Exploring a nanobody interface with a Suppressor of forked domain-containing protein

The target is a Suppressor of forked domain-containing protein from Mortierellaceae, possibly just one domain of it: MSNVGYPQTGLTADDFYNKAVNQKDASTRRRLFADARQSNLCTYQIYVLAAEVEERWNQDISRIKAILEKGVRVFKNPAGQGAHCAEVSATSWHQQAIEAEKRGHRKTAAALKEVIDKVDK

The starting binder is a 119-residue nanobody: QWQLVESGGGLVQAGGSLRLSCTASGFTAEIFRMGWYRQTAGNEREWVAFIYRSGATFYADSVKGRFTISRDNAKNTVYLQMNSLKPEDTAVYYCATATLDGGRASQYWGQGTPVTVSS

In silico complex, binder last:
């Protein structure tokens, strides 16, 4: 069974998050999330997880917003990703902001709400 | 064109060790993941171990602690060191690479190398 469909790995966004969350080196964290995004997961939550890790280590709001805006824009029209990813609604992103705040990532939650409003326009 | 050259399979007694290798060549797109799947009779292929471009390694629970994946970046070669082998590890082992080209991922398979672990 060679090259049949899009490959299934069993790896999830959480597997990459767990490698990244305690990684002190910012370049290593960013490469891990780049690998996760490129690994054909179609998991929009990876962008929220990446922003939360950024908040944990640097609290750089501009970087947090950039990560989240990328995710929201990508999943507004995912056909350009070359994968079978479904469009993600503004409602789903707002729910992610609620969950981020529950986890104590207030900058991520606030940034996500702002980004959702910006991209919907 | 592209090639995946596997080696290192064979017959070994339980408790023994084998080292598989896989060299990738001729790929025009960037390889972001290399690793191994295995397939036993009557079952689907299952992933075993991956190494990503970042250097991150991941292992299936059934092999964690016994198998180690590593990479020689200069040679585009990945190795799977298999220790404390059990009869349950008997399978055909497939090297796999994943490439990224313009945001599109594709996976490619080797021909497979049989591993038999006798009791």
């Amino acid at each position: 069974m060679s090259n049949v469909g899009y490959p299934q790995t069993g790896l999830t966004a959480d597997d990459f998050y767990n490698k990244a969350v305690n990684q002190k080196d910012a370049s290593t964290r960013r490469r891990l999330f780049a690998d996760a995004r490129q690994s054909n997961l179609c998991t929009y939550q990876i962008y929220v997880l990446a922003a939360e890790v950024e908040e944990r280590w640097n609290q750089d709001i501009s970087r947090i917003k950039a990560i989240l805006e990328k995710g929201v824009r990508v999943f507004k029209n995912p056909a350009g990703q070359g994968a079978h990813c479904a469009e993600v609604s503004a409602t789903s992103w707002h729910q992610q902001a609620i969950e981020a705040e529950k986890r104590g990532h207030r900058k991520t939650a606030a940034a996500l709400k702002e980004v959702i409003d910006k991209v919907d326009k | 064109q592209w090639q995946l050259v596997e080696s290192g399979g064979g017959l070994v007694q339980a408790g023994g060790s084998l080292r598989l290798s896989c060299t990738a060549s001729g790929f025009t797109a960037e390889i972001f993941r290399m690793g191994w799947y295995r397939q036993t009779a009557g079952n689907e292929r299952e992933w075993v171990a991956f190494i990503y471009r970042s250097g991150a390694t991941f292992y299936a629970d059934s092999v964690k602690g016994r198998f180690t994946i590593s990479r020689d970046n200069a040679k585009n070669t990945v190795y799977l060191q298999m220790n404390s082998l059990k009869p349950e590890d008997t399978a055909v082992y497939y090297c796999a690479t994943a490439t990224l080209d313009g945001g599109r991922a594709s996976q490619y398979w080797g021909q497979g190398t049989p591993v038999t672990v006798s009791s």

The site combines the target's N-terminal loop, including Y6, P7, T9 and L11, with a helical surface carrying D15, F16, K19, R31, L32, D35, Q38 and S39. Numbering is sequential along each chain and follows no antibody scheme. All structures and binding effects here are computed predictions, not measurements.

Each mutant is made from, and compared with, the best design so far, called the reference. Substitutions are always in the binder.

Would you keep the Y52V mutant or drop it? Y52, in the binder's CDR2 loop, rests against target residues L11, F16, D35 and S39.

Result: Drop it; predicted binding suffers badly. No reliable bound arrangement emerges, so there are no new contacts to read. Valine is probably too short to fill the space the aromatic ring occupies.

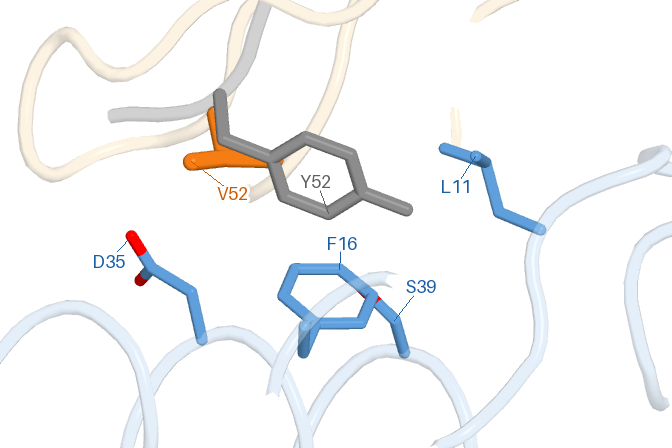
Y52V beside target L11, F16, D35 and S39, with the old side chain gray, the new one orange and target residues blue. In every panel, a dashed line is a polar contact in that particular model; the text counts only contacts that most of the models share.

Would A56I and F58W together strengthen how the binder grips the target? Both lie in CDR2, where A56 only grazes target L32 and F58 lies against target L11, D15, F16 and K19.

Result: Yes, predicted binding strengthens greatly, and this mutant becomes the reference. I56 presses against target R31 and L32, while W58 keeps the old ring's partners and adds L32. Elsewhere, binder A105 gains target P7, and binder S54 loses its backbone hydrogen bond to target D35. The larger side chains plausibly bury more nonpolar surface, though neither can be credited alone.

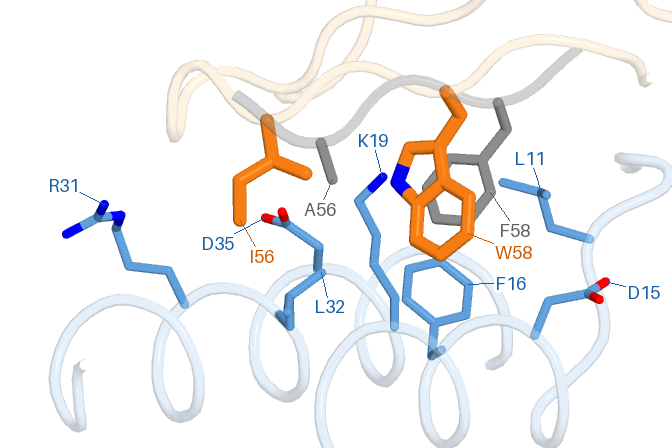
A56I and F58W with target L11, D15, F16, K19, R31, L32 and D35.

Does W58E raise, lower or preserve binding? The newly installed tryptophan spans target L11, D15, F16, K19 and L32.

Result: It lowers predicted binding sharply, leaving no trustworthy model of the complex. Glutamate might seem a partner for target K19, but it likely leaves a greasy patch uncovered while bringing negative charge near target D15.

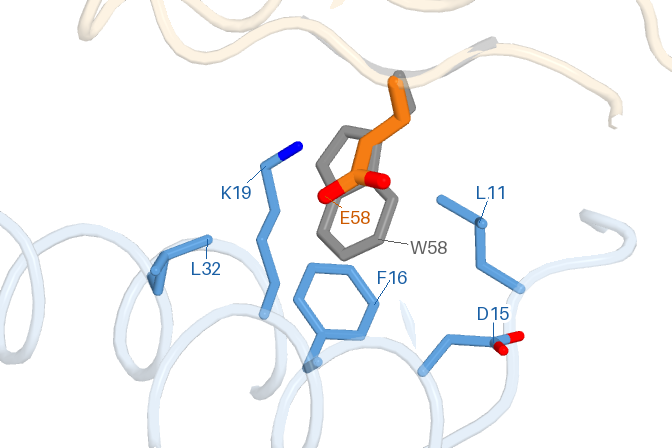
W58E laid onto the reference pose, with target L11, D15, F16, K19 and L32.

Is a mutant with Y52F and W58M one to keep or to drop? In the current reference, Y52 contacts target D35 and S39 and hydrogen bonds to S39, while W58 covers the patch around target F16.

Result: Drop it; binding is expected to suffer severely. The binder cannot be placed with confidence. Losing the hydroxyl, the broad tryptophan ring or both could be responsible, and this pair cannot separate them.

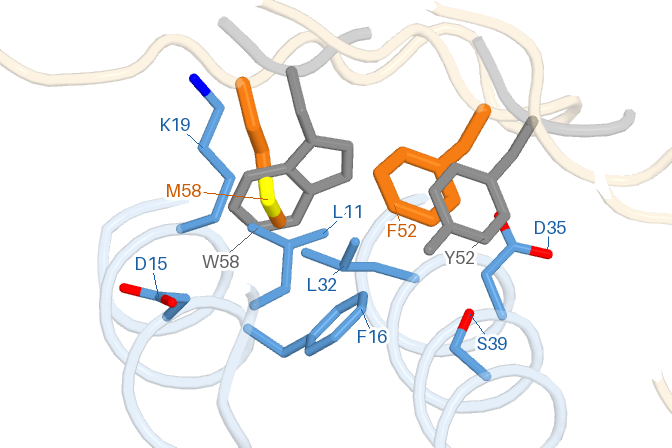
Y52F and W58M with target L11, F16, K19, L32, D35 and S39.

Would W58M alone tighten the grip? It replaces the ring that meets target L11, D15, F16, K19 and L32.

Result: No, the modelled grip is far weaker. Methionine reaches the same partners except L32, and the binder shifts. Binder R53 gains a salt bridge to target D35, but binder F50 loses target L11 and binder Y52 loses its hydrogen bond to target S39. Hydrophobicity alone seems insufficient at 58, where a broad, rigid ring probably steadies the interface.

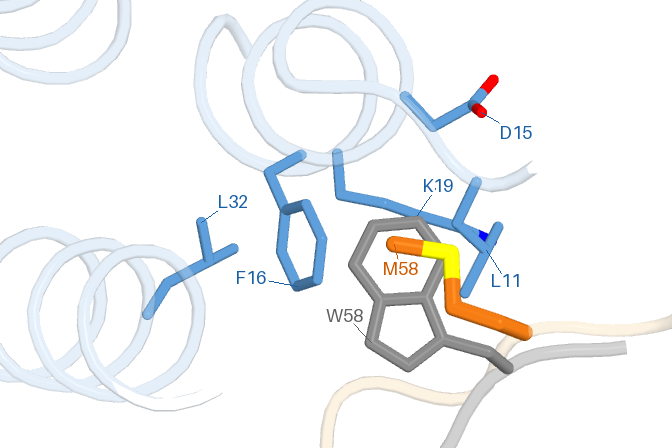
W58M with target L11, D15, F16, K19 and L32.

Do F32V and Y52R together raise, lower or preserve binding? F32, in CDR1, leans on target Q38, and Y52 sits against target D35 and S39.

Result: They lower predicted binding by a wide margin, and no convincing complex forms. Two aromatic contacts disappear at once, so either loss may matter. Any attraction between arginine and target D35 apparently fails to compensate.

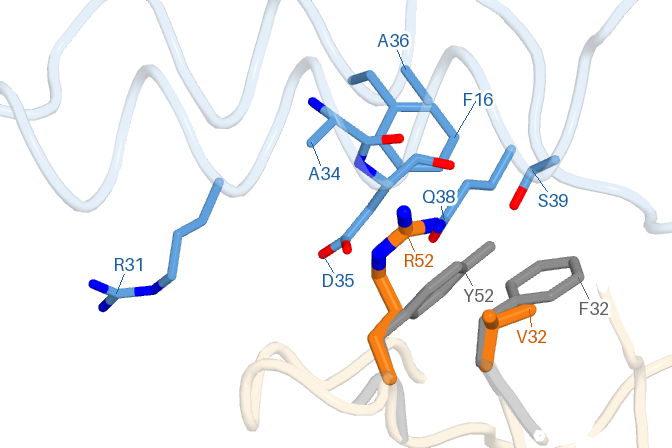
F32V and Y52R laid onto the reference pose, with target F16, R31, D35, Q38 and S39.

Would you keep Y52K or drop it? Lysine replaces the tyrosine that touches the target's acidic D35 and hydrogen bonds to its S39.

Result: Drop it; computed binding suffers heavily, with no dependable placement of the binder. A flexible, charged chain is probably a poor substitute for a ring here, even with an opposite charge nearby.

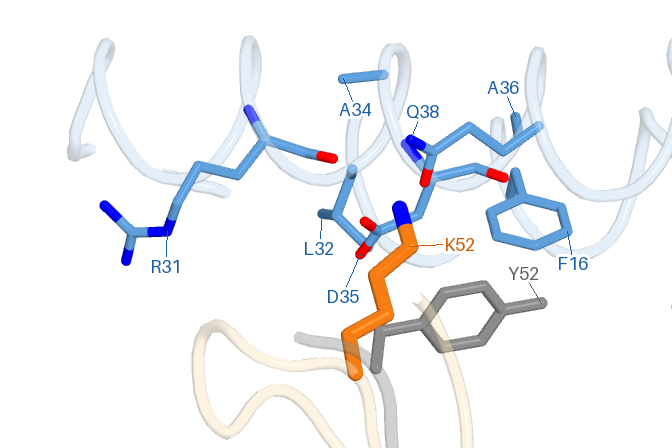
Y52K laid onto the reference pose, with target F16, R31, L32, D35 and Q38.

Would Y52V with S106F strengthen the binder's hold? Y52 contacts target D35 and S39, while S106, in CDR3, just brushes target N3 and G5.

Result: No, it weakens the predicted hold. The binder moves so that V52 meets target L32, and F106 finds no lasting partner. Binder F32 leaves target Q38 for R31 and L32, and binder E30 forms a salt bridge with target R31. This rearrangement seems not to repay the loss of the ring, though the two substitutions' effects are entangled.

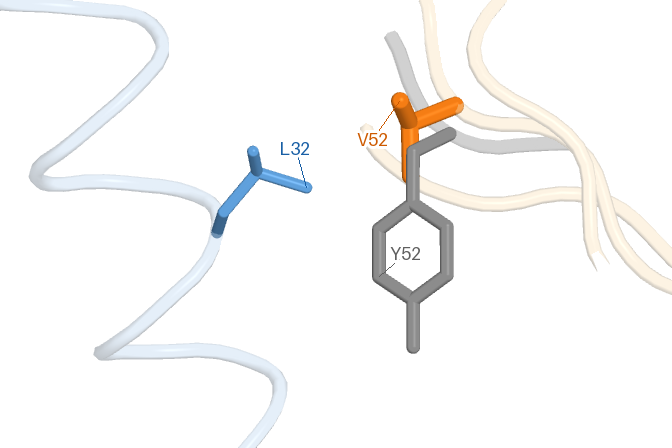
Y52V near target L32, with the old binder laid onto the new pose.

Is binding raised, lowered or preserved by R53L plus I56V? R53, in CDR2, pairs with target D35 in the starting design but has no stable contact in the reference. I56 rests on target R31 and L32.

Result: Predicted binding is roughly preserved, and the reference stays. L53 also lacks a steady partner, while V56 keeps target L32 and gives up R31. That suggests L32 is the more important partner for position 56.

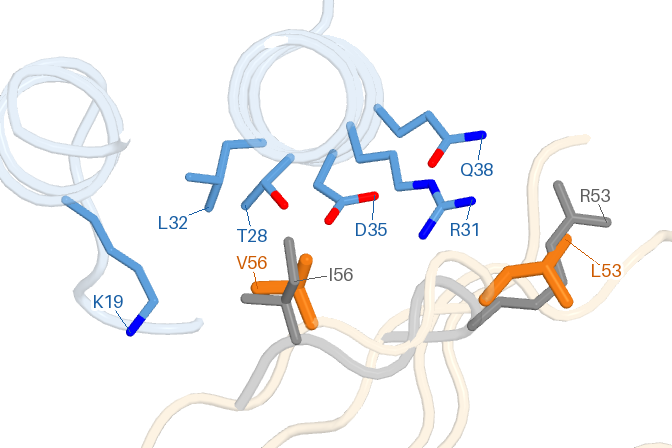
R53L and I56V with target K19, T28, R31, L32, D35 and Q38.

Should Y108Q be kept or dropped? Y108, in CDR3, touches S2 near the target's N terminus.

Result: Either way; predicted binding hardly shifts, so the reference is unchanged. Q108 makes no persistent contact, and binder A105 loses target P7. These peripheral contacts appear to contribute little.

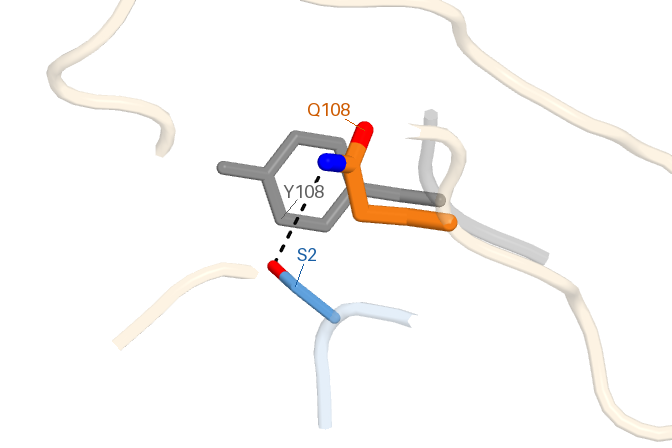
Y108Q beside target S2.

Would R33N strengthen the grip? R33, in CDR1, lies along target T9 and hydrogen bonds to target S39.

Result: No, the grip is predicted to weaken. N33 hydrogen bonds to target Y6 and Q38 as the binder shifts. New packing appears at target Y6 and P7, but binder F32, F50 and A105 lose target Q38, L11 and P7, respectively. Arginine's length may let it bridge the loop and helix without displacing its neighbors.

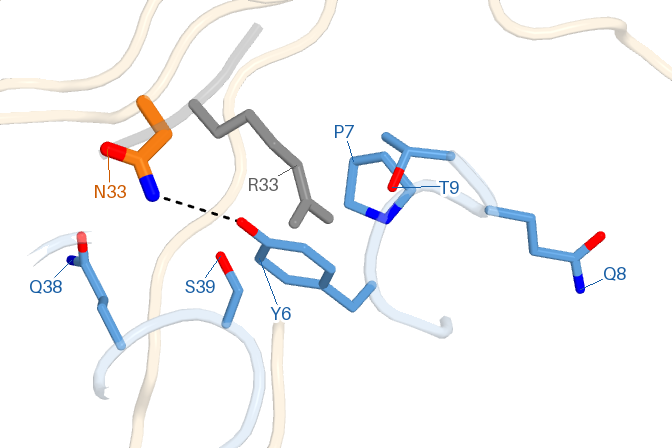
R33N with target Y6, P7, Q8, T9, Q38 and S39.

Does T57W raise, lower or preserve binding? T57, in CDR2, hydrogen bonds to target K19 through its backbone.

Result: It lowers modelled binding. W57 retains the backbone bond but adds no packing. Binder S54 gains a backbone hydrogen bond to target R31, and binder A105 loses target P7. These small changes do not clearly explain the decline.

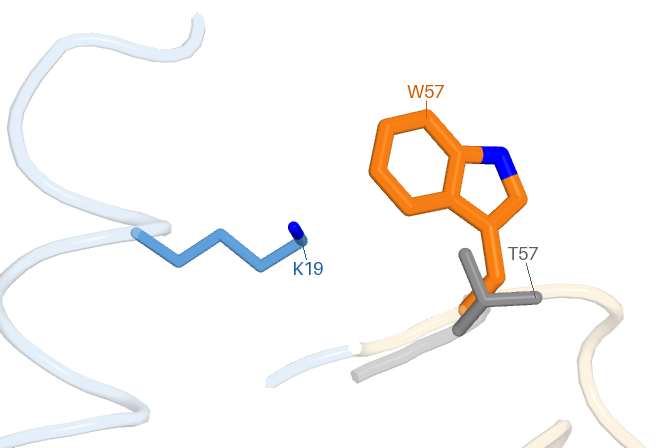
T57W beside target K19.

Would you keep or drop Y52R by itself? It removes the tyrosine's contacts with target D35 and S39, this time leaving binder F32 in place.

Result: Drop it; expected binding suffers greatly, and no credible bound structure appears. Arginine is thus damaging without help from F32V. As with lysine, the likely problem is putting a long, charged chain in a space suited to a ring.

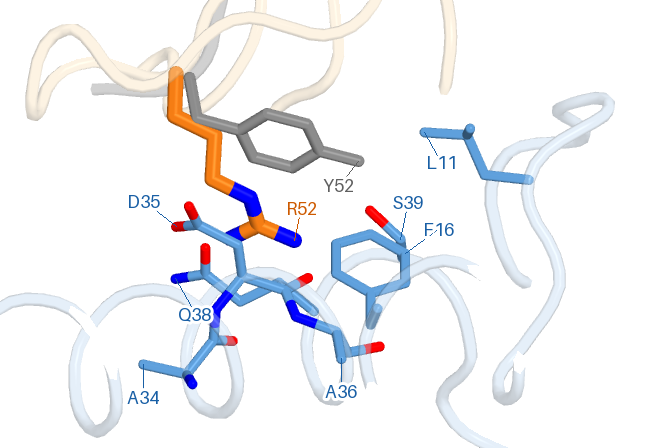
Y52R laid onto the reference pose, with target L11, F16, D35, Q38 and S39.

Would F50L and I56Y give the binder a firmer hold? In CDR2, F50 sits against target T9 and L11, and I56 against target R31 and L32.

Result: No, the computed hold is much weaker. L50 keeps only target T9, while Y56 meets target K19, T28 and L32 and loses R31. Tyrosine may be too bulky here, but this mutant alone cannot assign the blame.

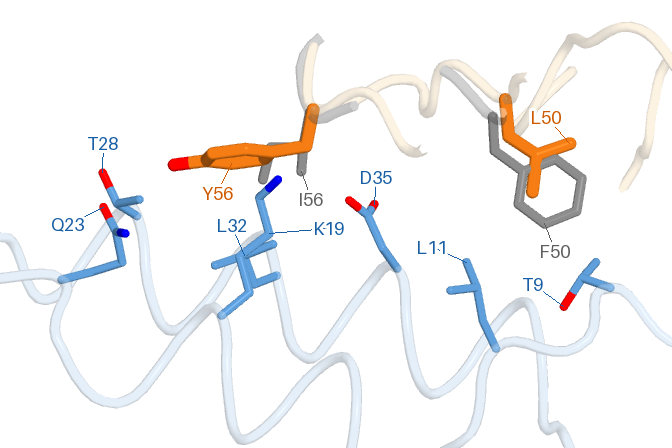
F50L and I56Y with target T9, L11, K19, T28 and L32.

Does I56L raise binding, lower it or preserve it? The isoleucine against target R31 and L32 becomes its isomer.

Result: It lowers predicted binding. L56 touches the same two residues, so the contacts offer no explanation. Shape may matter: isoleucine and the apparently tolerated valine both branch at the beta carbon, next to the backbone, whereas leucine branches farther out.

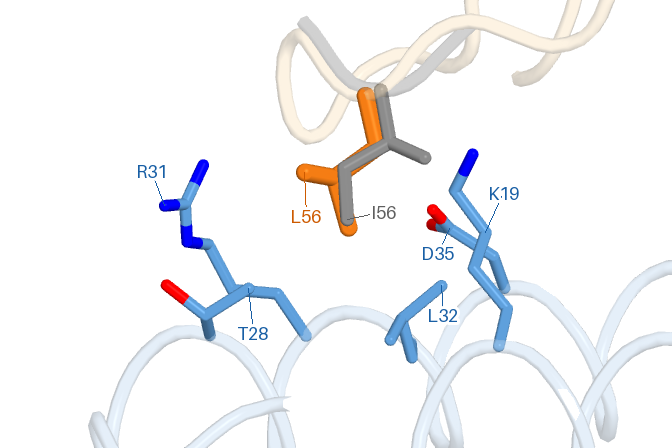
I56L with target K19, T28, R31, L32 and D35.

Would you keep or drop F50L on its own? The phenylalanine it replaces contacts T9 and L11 in the target's loop.

Result: Either way; modelled binding stays about level, and the reference keeps F50. Leucine reaches both partners, so an aromatic ring seems optional here. This points to I56Y, alone or in combination with F50L, as the source of that pair's large loss.

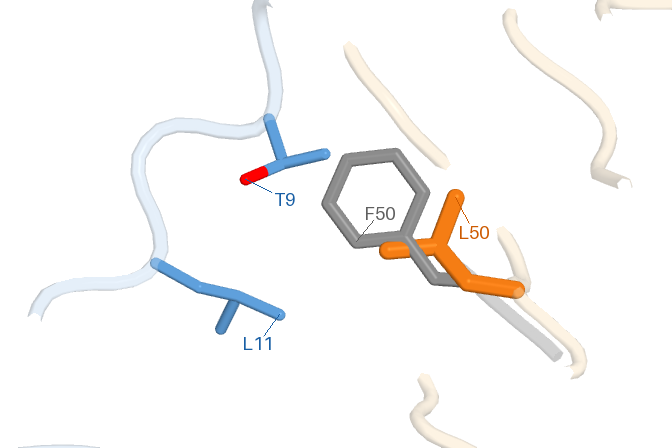
F50L with target T9 and L11.

Would G103N strengthen how the binder grips? G103, in CDR3, only skims target L41, Q81, G82 and A83.

Result: No, predicted binding stays roughly where it was, and the substitution is not carried forward. N103 settles against target G82, while binder A105 loses target P7. A small polar contact at this edge probably adds little.

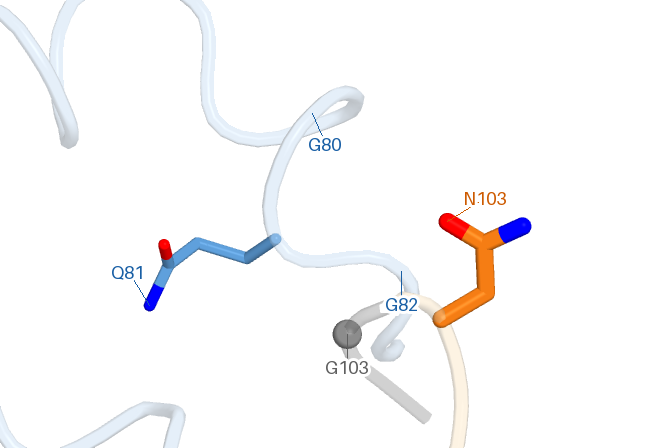
G103N with target G80, Q81 and G82.

Does Y52F alone raise, lower or preserve binding? Y52 rests against target D35 and S39 and hydrogen bonds to S39, and phenylalanine lacks only its hydroxyl.

Result: It raises predicted binding, and this mutant becomes the reference. F52 gives up target S39, keeps D35 and nestles against L11 and F16. Without the hydroxyl, the ring may sit more comfortably on that nonpolar patch. The earlier loss with Y52F and W58M therefore probably comes from W58M, which is harmful by itself.

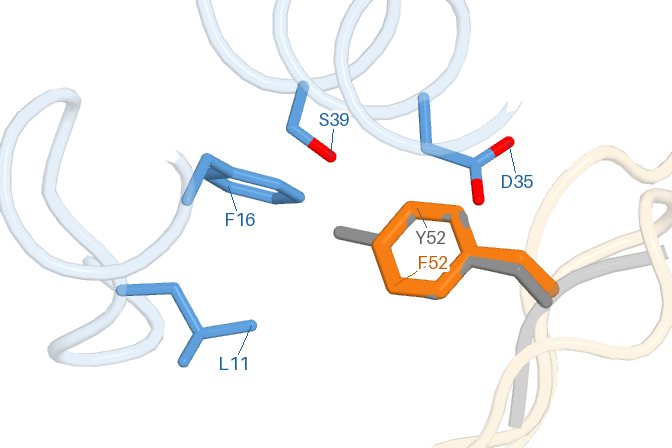
Y52F with target L11, F16, D35 and S39.

The best design overall carries Y52F, A56I and F58W: QWQLVESGGGLVQAGGSLRLSCTASGFTAEIFRMGWYRQTAGNEREWVAFIFRSGITWYADSVKGRFTISRDNAKNTVYLQMNSLKPEDTAVYYCATATLDGGRASQYWGQGTPVTVSS

It is predicted to bind far better than the starting nanobody, with moderate confidence in the modelled interface.

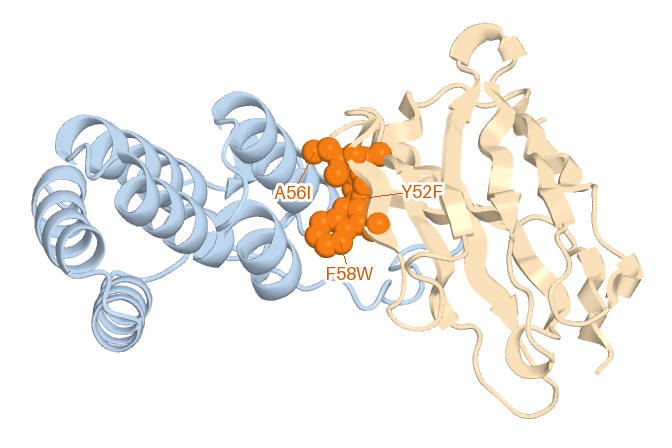
The whole final complex, with the target pale blue, the binder pale orange and the side chains from Y52F, A56I and F58W as orange spheres.

What does this target want from a binder? The predictions favor a CDR2 that covers target L11, F16 and L32 with well-fitted nonpolar side chains. Binder position 52 needs an aromatic ring, with phenylalanine ahead of tyrosine. Position 58 favors tryptophan over methionine or glutamate, and position 56 suits a beta-branched residue, isoleucine or probably valine.

Around that core, the favored design keeps binder R33 on target T9, binder W47 on target T9 and L11, and hydrogen bonds from binder S54 to target D35 and from the binder's T57 backbone to target K19. Binder position 50 accepts phenylalanine or leucine, and the substitutions tried at 53, 103 and 108 appear to matter little.

The predictions argue against small or positively charged residues at 52, losing the ring at 58, leucine or probably tyrosine at 56, tryptophan at 57 and asparagine at 33. Although target K19 and D35 seem to invite salt bridges, trading a central ring for the opposite charge sharply weakens predicted binding each time it is tried.